A glycine in the middle of a helix is unusual, and having no side chain, it leaves room on the surface for a partner to approach closely. Such a glycine sat at the center of the helical site studied here, on a bacterial NIF system FeS cluster assembly NifU C-terminal domain-containing protein. The binder was a 64-residue miniprotein with two helices. Nothing was measured in the laboratory: all structures and effects on binding were predicted by computer.

Target sequence: MKWFKKDEVDPAEAGPLFREVKDAITDVQAYARSHGGEIQLVGVSDEGDVKIKLNGACNGCPLSDITLRQGIETQLKQLVPGVRKVTQVL

Starting binder sequence: MSEEESRELEREIERAVRFFARFDRKIAERYGRRRGMSDEEVDEFFVKSLRLFIESLLEALRER

Backbone model:
Amino acid sequence: MKWFKKDEVDPAEAGPLFREVKDAITDVQAYARSHGGEIQLVGVSDEGDVKIKLNGACNGCPLSDITLRQGIETQLKQLVPGVRKVTQVL
Amino acid sequence: MSEEESRELEREIERAVRFFARFDRKIAERYGRRRGMSDEEVDEFFVKSLRLFIESLLEALRER
Repeated sequence: MKWFKKDEVDPAEAGPLFREVKDAITDVQAYARSHGGEIQLVGVSDEGDVKIKLNGACNGCPLSDITLRQGIETQLKQLVPGVRKVTQVL
Repeated sequence: MSEEESRELEREIERAVRFFARFDRKIAERYGRRRGMSDEEVDEFFVKSLRLFIESLLEALRER
């Protein structure tokens, strides 16, 4: 399994999966920001594992953290069929 | 879980689903435009992601 990290990869060399995830995050960002959060793409493996970092998520909003994480994963999987799972890096 | 906590949880779930649906719809429409999807295909895409979100939300809550 090879990881393509946002800060370490030339976008032209990353392949379509990384580019598709990066583009999809642009679409999903508005959802995250409406919860007070922001998505940072950390990396995408060539097998469809996605690692993200969530900034600014509200701790005082019941279900907000769960809603945000599940909403982001659902949307990414729908927008990019190659995405297998999404995990949060703390 | 008390009856009061259960009713509050149901209200929170409803709010989360309504909130997700607004953004999910916008995302489905944008995705459909890029792929040349009909209005019906966009509707089906939207409903699928909404159903998947609800299922994943309930699963996550069950594990608490």

The glycine was target Gly71, and binder Phe20 and Phe53 both lay against it. Nearby, binder Phe19 and Phe23 covered a target helix bearing Ala30, Tyr31, Ser34 and His35. One end of the site held target Leu63 and Ile66, and the other Asp27, Gln78 and Leu79. Each trial altered the running best, initially the starting design, and was compared with it.

## Trial 1: position 12

Glutamine in place of binder Glu12 made no appreciable difference to predicted binding, and the starting design stayed. The glutamate, on the first helix, had rested against target Pro62 and Leu63; glutamine kept only Leu63. The two side chains have nearly the same shape, so the charge seemed to matter little here.

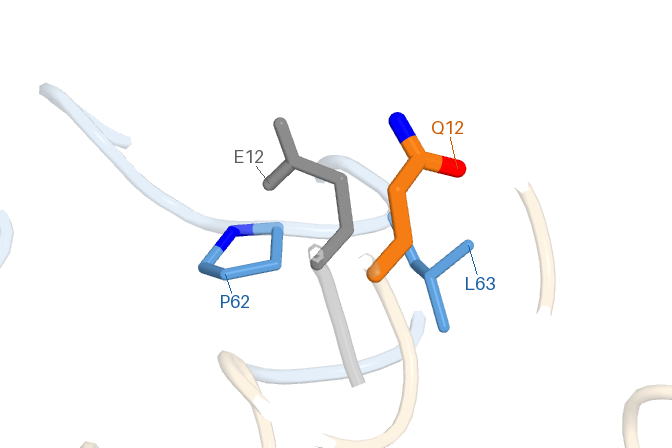
Glutamine in place of binder Glu12 near target Pro62 and Leu63, with the old side chain gray, the new one orange and target residues blue. These views use one predicted model apiece and draw its polar contacts as dashes; the discussion ignores those that don't recur across predictions.

## Trial 2: position 9

With isoleucine in place of binder Leu9, the design came out level in the prediction and was not kept. Leucine had touched target Leu63, whereas isoleucine, which branches closer to the backbone, found no steady partner. Binder Phe53 also lost target Thr67. Neither contact appeared essential.

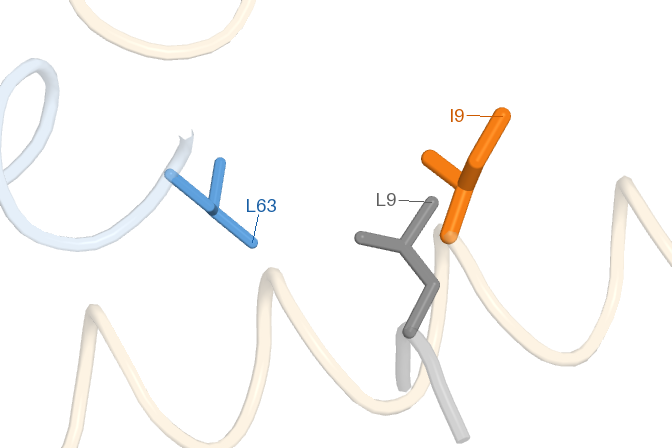
Isoleucine in place of binder Leu9, with target Leu63.

## Trial 3: positions 31 and 56

Histidine in place of binder Tyr31, together with alanine in place of Ser56, was predicted to stabilize the complex, and this became the running best. The smaller ring at 31 still lay against target Leu79. On the second helix, alanine gave up the serine's hydrogen bond to target Gln70 and only grazed Gln70 and Thr74.

Elsewhere, binder Phe45 reached target Leu79 and binder Leu57 reached Thr67, while binder Phe20 lost Thr74 and Ser49 lost its packing against Gln78. Smaller side chains may have let the helices settle differently, and alanine favors helix formation, but neither substitution could be credited alone.

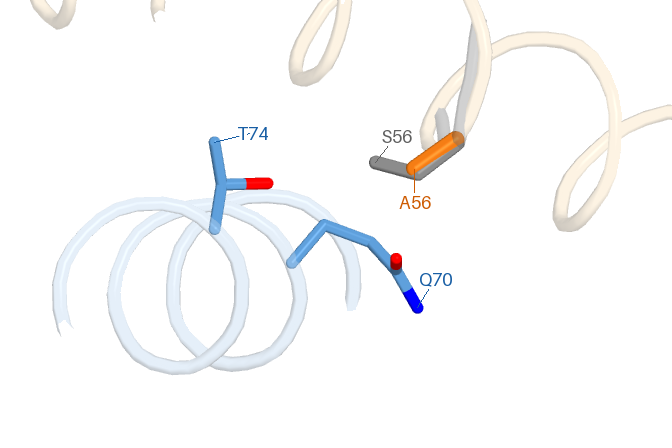
Alanine in place of binder Ser56, with target Gln70 and Thr74.

## Trial 4: position 23

Histidine in place of binder Phe23 was computed to be neutral, so phenylalanine remained. The original ring had spanned target Ala30, Tyr31 and Ser34, and histidine kept Ala30 and Tyr31. Binder Phe45 gained a backbone hydrogen bond to target Gln78, and Ser49 packed against that residue again. A smaller, more polar ring apparently covered this patch adequately.

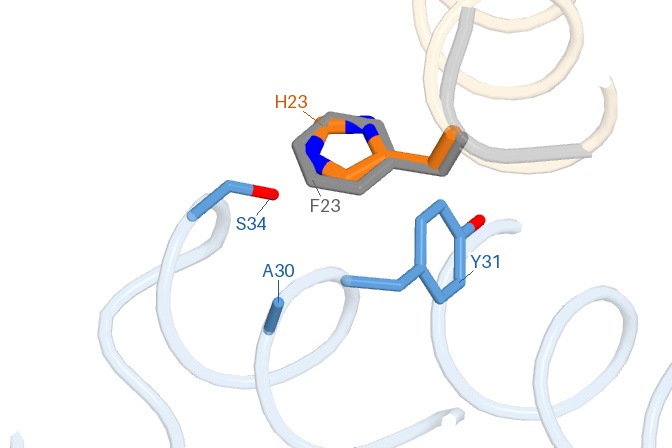
Histidine in place of binder Phe23, with target Ala30, Tyr31 and Ser34.

## Trial 5: positions 23 and 56

A design with leucine in place of binder Phe23 and threonine in place of Ala56 came out far behind in the prediction and was discarded. Leucine held only target Tyr31, leaving Ala30 and Ser34, while threonine pressed against Gln70. Along the first helix, binder Leu9 lost target Leu63 and Ala16 lost Thr67, although Arg15 reached Pro62 and Phe20 regained Thr74.

Leucine lacks a flat face to spread over the target's helix, and threonine is bulkier than alanine and less suited to a helix. Either, or both, could have been responsible.

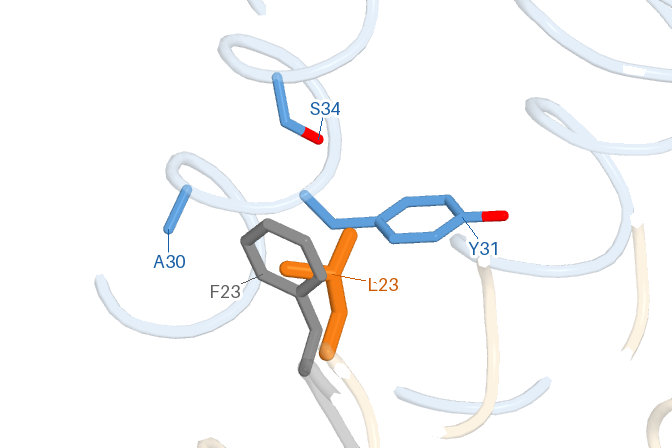
Leucine in place of binder Phe23, with target Ala30, Tyr31 and Ser34.

## Trial 6: position 20

Histidine in place of binder Phe20 was computed to be unfavorable and was not carried forward. Like phenylalanine, it lay against target Tyr31, Gly71 and Gln75, and it added a hydrogen bond to Tyr31. Among other shifts, binder Phe45 lost target Leu79 and binder Phe53 lost Thr74. Burying a polar ring means stripping water from its nitrogens, and at this central position the new bond probably did not repay that cost.

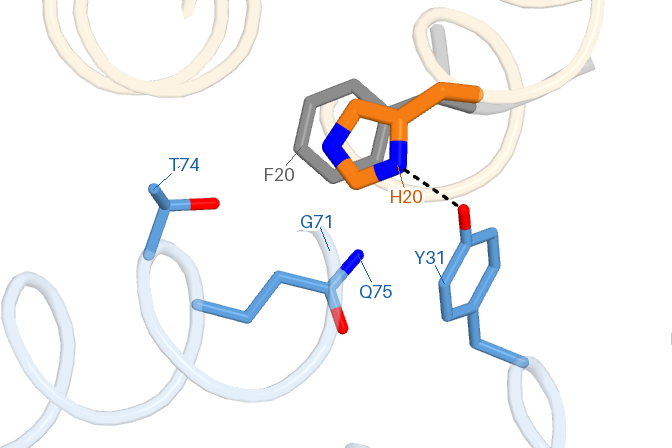
Histidine in place of binder Phe20, with target Tyr31, Gly71, Thr74 and Gln75.

## Trial 7: position 19

Aspartate in place of binder Phe19 made the design more likely to bind, by the model, and it became the running best. Phenylalanine had leaned on target Tyr31, Ser34 and His35. Aspartate traded that packing for a hydrogen bond to His35, and neighboring binder Phe20 regained target Thr74.

A carboxylate is a natural acceptor for a histidine's ring NH. Because this substitution came alone, it suggested that a matched polar partner suited this edge of the site better than a broad hydrophobic ring.

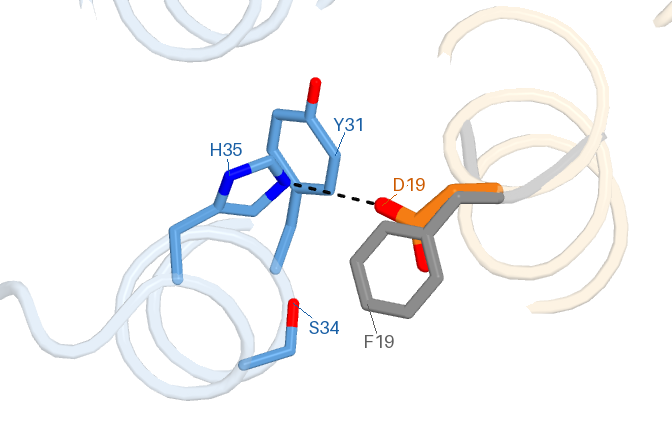
Aspartate in place of binder Phe19, with target Tyr31, Ser34 and His35.

## Trial 8: positions 12 and 35

Predicted binding hardly moved with arginine in place of binder Glu12 and histidine in place of Arg35, and neither was adopted. Arginine touched target Leu63 as glutamate had. Binder Arg35 had only brushed target Leu79, and histidine made no lasting contact; binder Ile27 also lost target Val28. Position 12 had now accepted negative, neutral and positive side chains, probably because each offered a carbon stretch to Leu63.

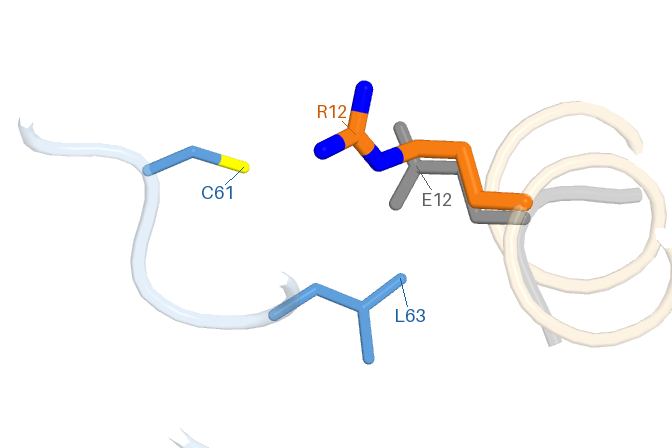
Arginine in place of binder Glu12, with target Cys61 and Leu63.

## Trial 9: position 30

Tyrosine in place of binder Arg30 was predicted to destabilize the complex, so arginine stayed. Arginine had formed a salt bridge with target Asp27 in the starting design, though it made only glancing contact in the running best. Tyrosine packed against Asp27, so contact alone did not explain the result. A plausible reason was the loss of a positive charge beside the acid, since charges attract even without touching.

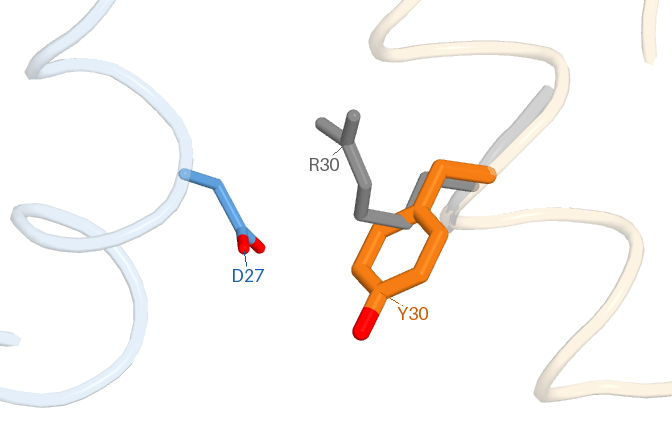
Tyrosine in place of binder Arg30, with target Asp27.

## Trial 10: positions 53 and 64

With tyrosine in place of binder Phe53 and glutamine in place of Arg64, the design came out ahead in the prediction and took over as the running best. Tyrosine kept the ring's packing on target Gln70, Gly71 and Thr74, and the contact with Thr67 became a hydrogen bond to its backbone. At the binder's tail, glutamine rested on target Ile66 as arginine had.

Adding a bond while preserving the ring was an attractive explanation, but the tail also lost a charge, and the two effects were not separated.

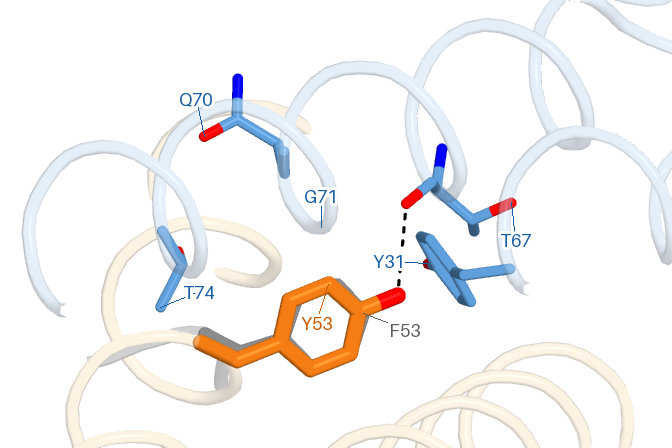
Tyrosine in place of binder Phe53, with target Tyr31, Thr67, Gln70, Gly71 and Thr74.

## Trial 11: positions 31 and 56

Isoleucine in place of binder His31, combined with glutamine in place of Ala56, was computed to be strongly unfavorable, and the pair was dropped. Isoleucine added target Gln78 to the existing Leu79 contact, and glutamine both packed against and hydrogen-bonded to Gln70. However, binder Asp19 lost its bond to target His35, and binder Lys48 and Leu52 came away from Gln78.

The local gains may have pushed the binder out of register. This was the second large predicted setback involving a bigger residue at 56, though each came with another substitution.

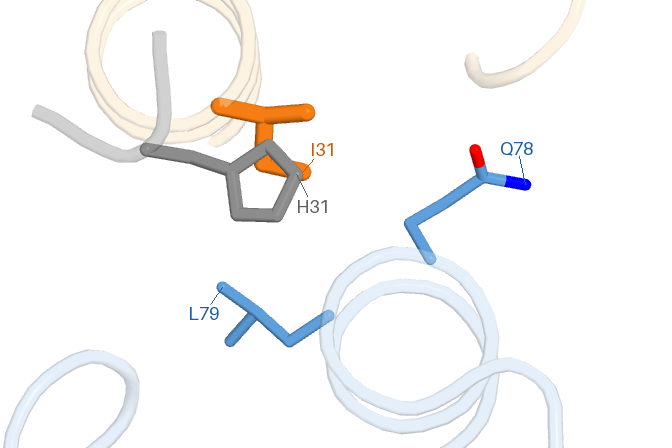
Isoleucine in place of binder His31, with target Gln78 and Leu79.

## Trial 12: positions 20 and 64

Tyrosine in place of binder Phe20 and leucine in place of Gln64 left the design about as likely to bind, by the model, and the running best stood. Tyrosine kept target Tyr31, Gly71 and Gln75, lost Thr74, and hydrogen-bonded to Gln75. Binder Ser49 switched its hydrogen bond from target Gln78 to Gln75, while leucine simply took over the Ile66 contact. Unlike histidine, tyrosine preserved the six-carbon ring at 20, which may be why it was tolerated.

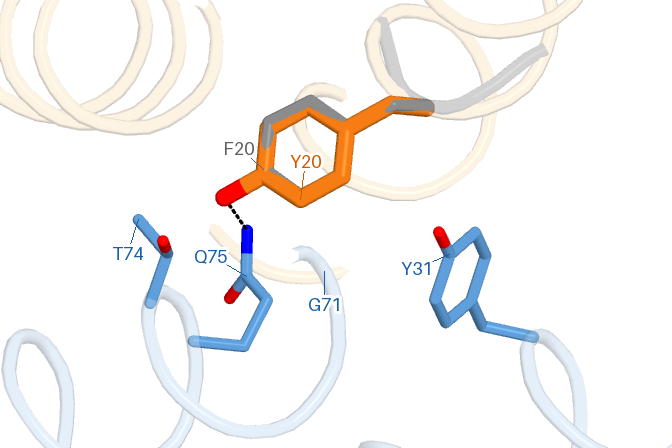
Tyrosine in place of binder Phe20, with target Tyr31, Gly71, Thr74 and Gln75.

## Trial 13: position 52

The prediction was essentially unchanged by asparagine in place of binder Leu52, and leucine was retained. Leucine had packed against target Gln78, while asparagine only skimmed it and Thr74. Around Gln78, binder Lys48 lost contact, Ser49 exchanged its hydrogen bond for packing, and Phe45 gained a backbone bond. This flexible glutamine seemed to accept several arrangements.

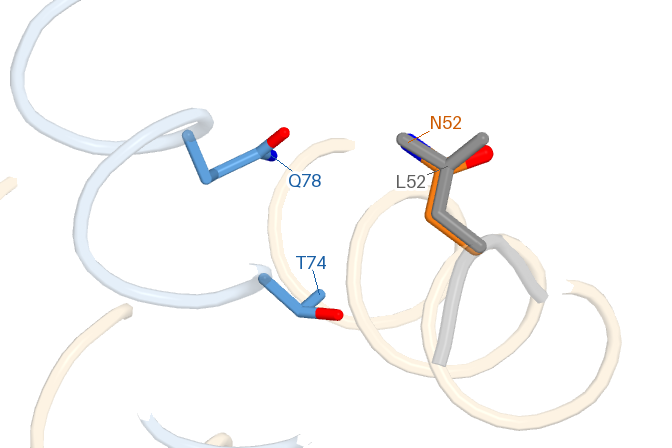
Asparagine in place of binder Leu52, with target Thr74 and Gln78.

## Trial 14: positions 23 and 24

Histidine in place of binder Phe23, with glutamate in place of Asp24, was predicted neither to stabilize nor to destabilize the complex and was set aside. This time histidine packed on target Tyr31 and hydrogen-bonded to Ser34, giving up Ala30. Both acids at 24 were only marginally in touch with target Gln75. Again, position 23 appeared to tolerate a polar ring.

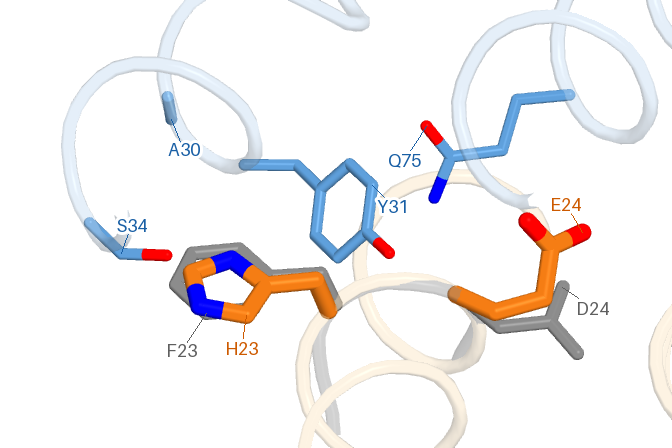
Histidine in place of binder Phe23 and glutamate in place of Asp24, with target Ala30, Tyr31, Ser34 and Gln75.

## Trial 15: position 53

Leucine in place of binder Tyr53 made the design much less likely to bind, by the model, so tyrosine stayed. Leucine kept only target Gln70, losing Gly71, Thr74 and the backbone bond to Thr67. Farther along, binder Ala60 left Gln70, and binder Leu61 and Gln64 left target Ile66.

Hydrophobicity alone was evidently insufficient. A flat ring reaching over the glycine probably anchored the end of the second helix. Binder Phe45 gained its backbone bond to target Gln78 here, as in several neutral and unfavorable trials, making that bond a poor guide.

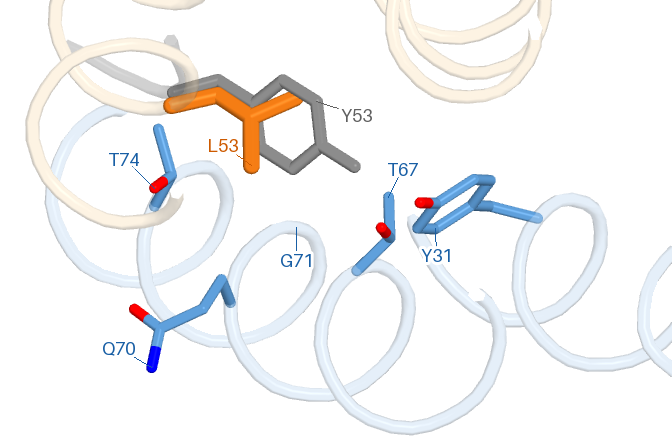
Leucine in place of binder Tyr53, with target Tyr31, Thr67, Gln70, Gly71 and Thr74.

## Trial 16: positions 30 and 35

Lysine in place of binder Arg30 and leucine in place of Arg35 were together computed to be neutral and were not taken up. Arg30 formed a salt bridge with target Asp27 in this running best, and lysine preserved it while also packing there, joined by binder Ile27. Leucine at 35 had no steady contact, losing the faint one with target Leu79. Set beside the tyrosine result, this supported a preference for positive charge at 30.

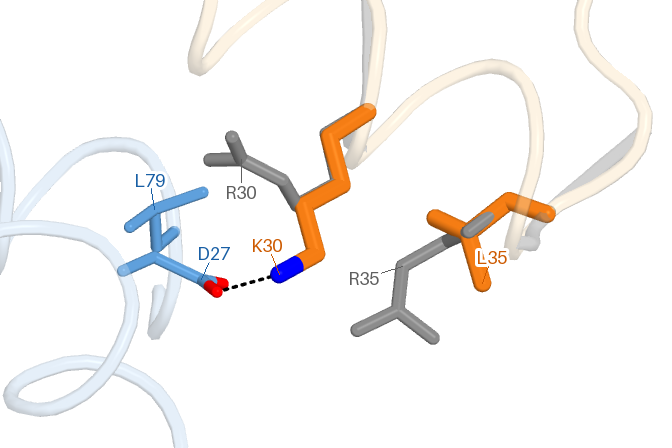
Lysine in place of binder Arg30 and leucine in place of Arg35, with target Asp27 and Leu79.

## Trial 17: position 9

Isoleucine in place of binder Leu9, now in a different background, again came out even in the prediction and was not kept. It only grazed target Leu63, where leucine had packed, suggesting once more that this outer contact contributed little.

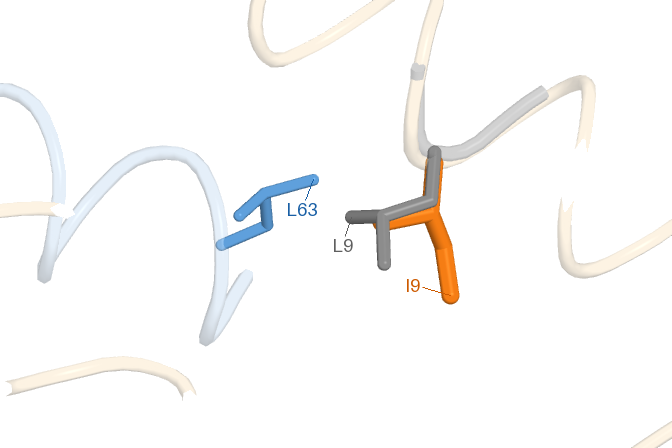
Isoleucine in place of binder Leu9, with target Leu63.

## The final design and the target's preferences

The overall best was the design from trial 10, which carried Asp19, His31, Tyr53, Ala56 and Gln64. It came out far ahead of the start in the prediction, with a confidently modelled interface.

Final binder sequence: MSEEESRELEREIERAVRDFARFDRKIAERHGRRRGMSDEEVDEFFVKSLRLYIEALLEALREQ

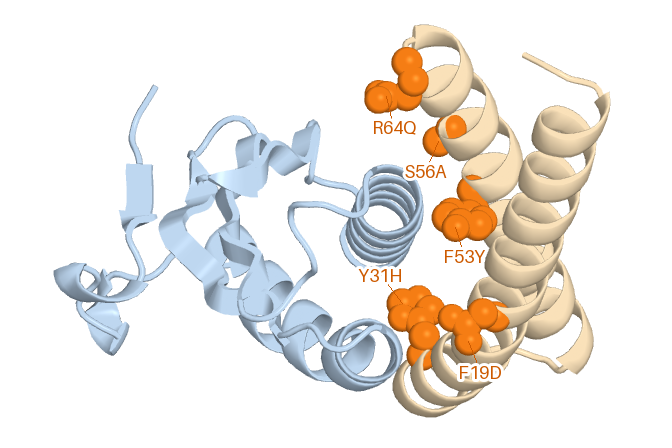
The whole final complex, with the target pale blue, the binder pale orange and side chains that differ from the start as orange spheres.

The predictions favored two large aromatic rings over target Gly71: phenylalanine or tyrosine at binder position 20, and tyrosine at 53, where it could also bond to the backbone of target Thr67. Around that core, they favored a ring at 23 against target Tyr31, aspartate at 19 facing His35, and a positive charge at 30 near Asp27. Histidine at 31 and alanine at 56 were favored as a pair. Binder positions 9, 12, 24, 35, 52 and 64 tolerated the alternatives tried.

The predictions argued against histidine at 20, tyrosine at 30 and especially leucine at 53. Larger residues at 56, leucine at 23 and isoleucine at 31 remained suspect, having appeared only in strongly unfavorable pairs. Added hydrogen bonds were no guarantee of better predicted binding, and the favored designs all kept the central aromatic packing intact.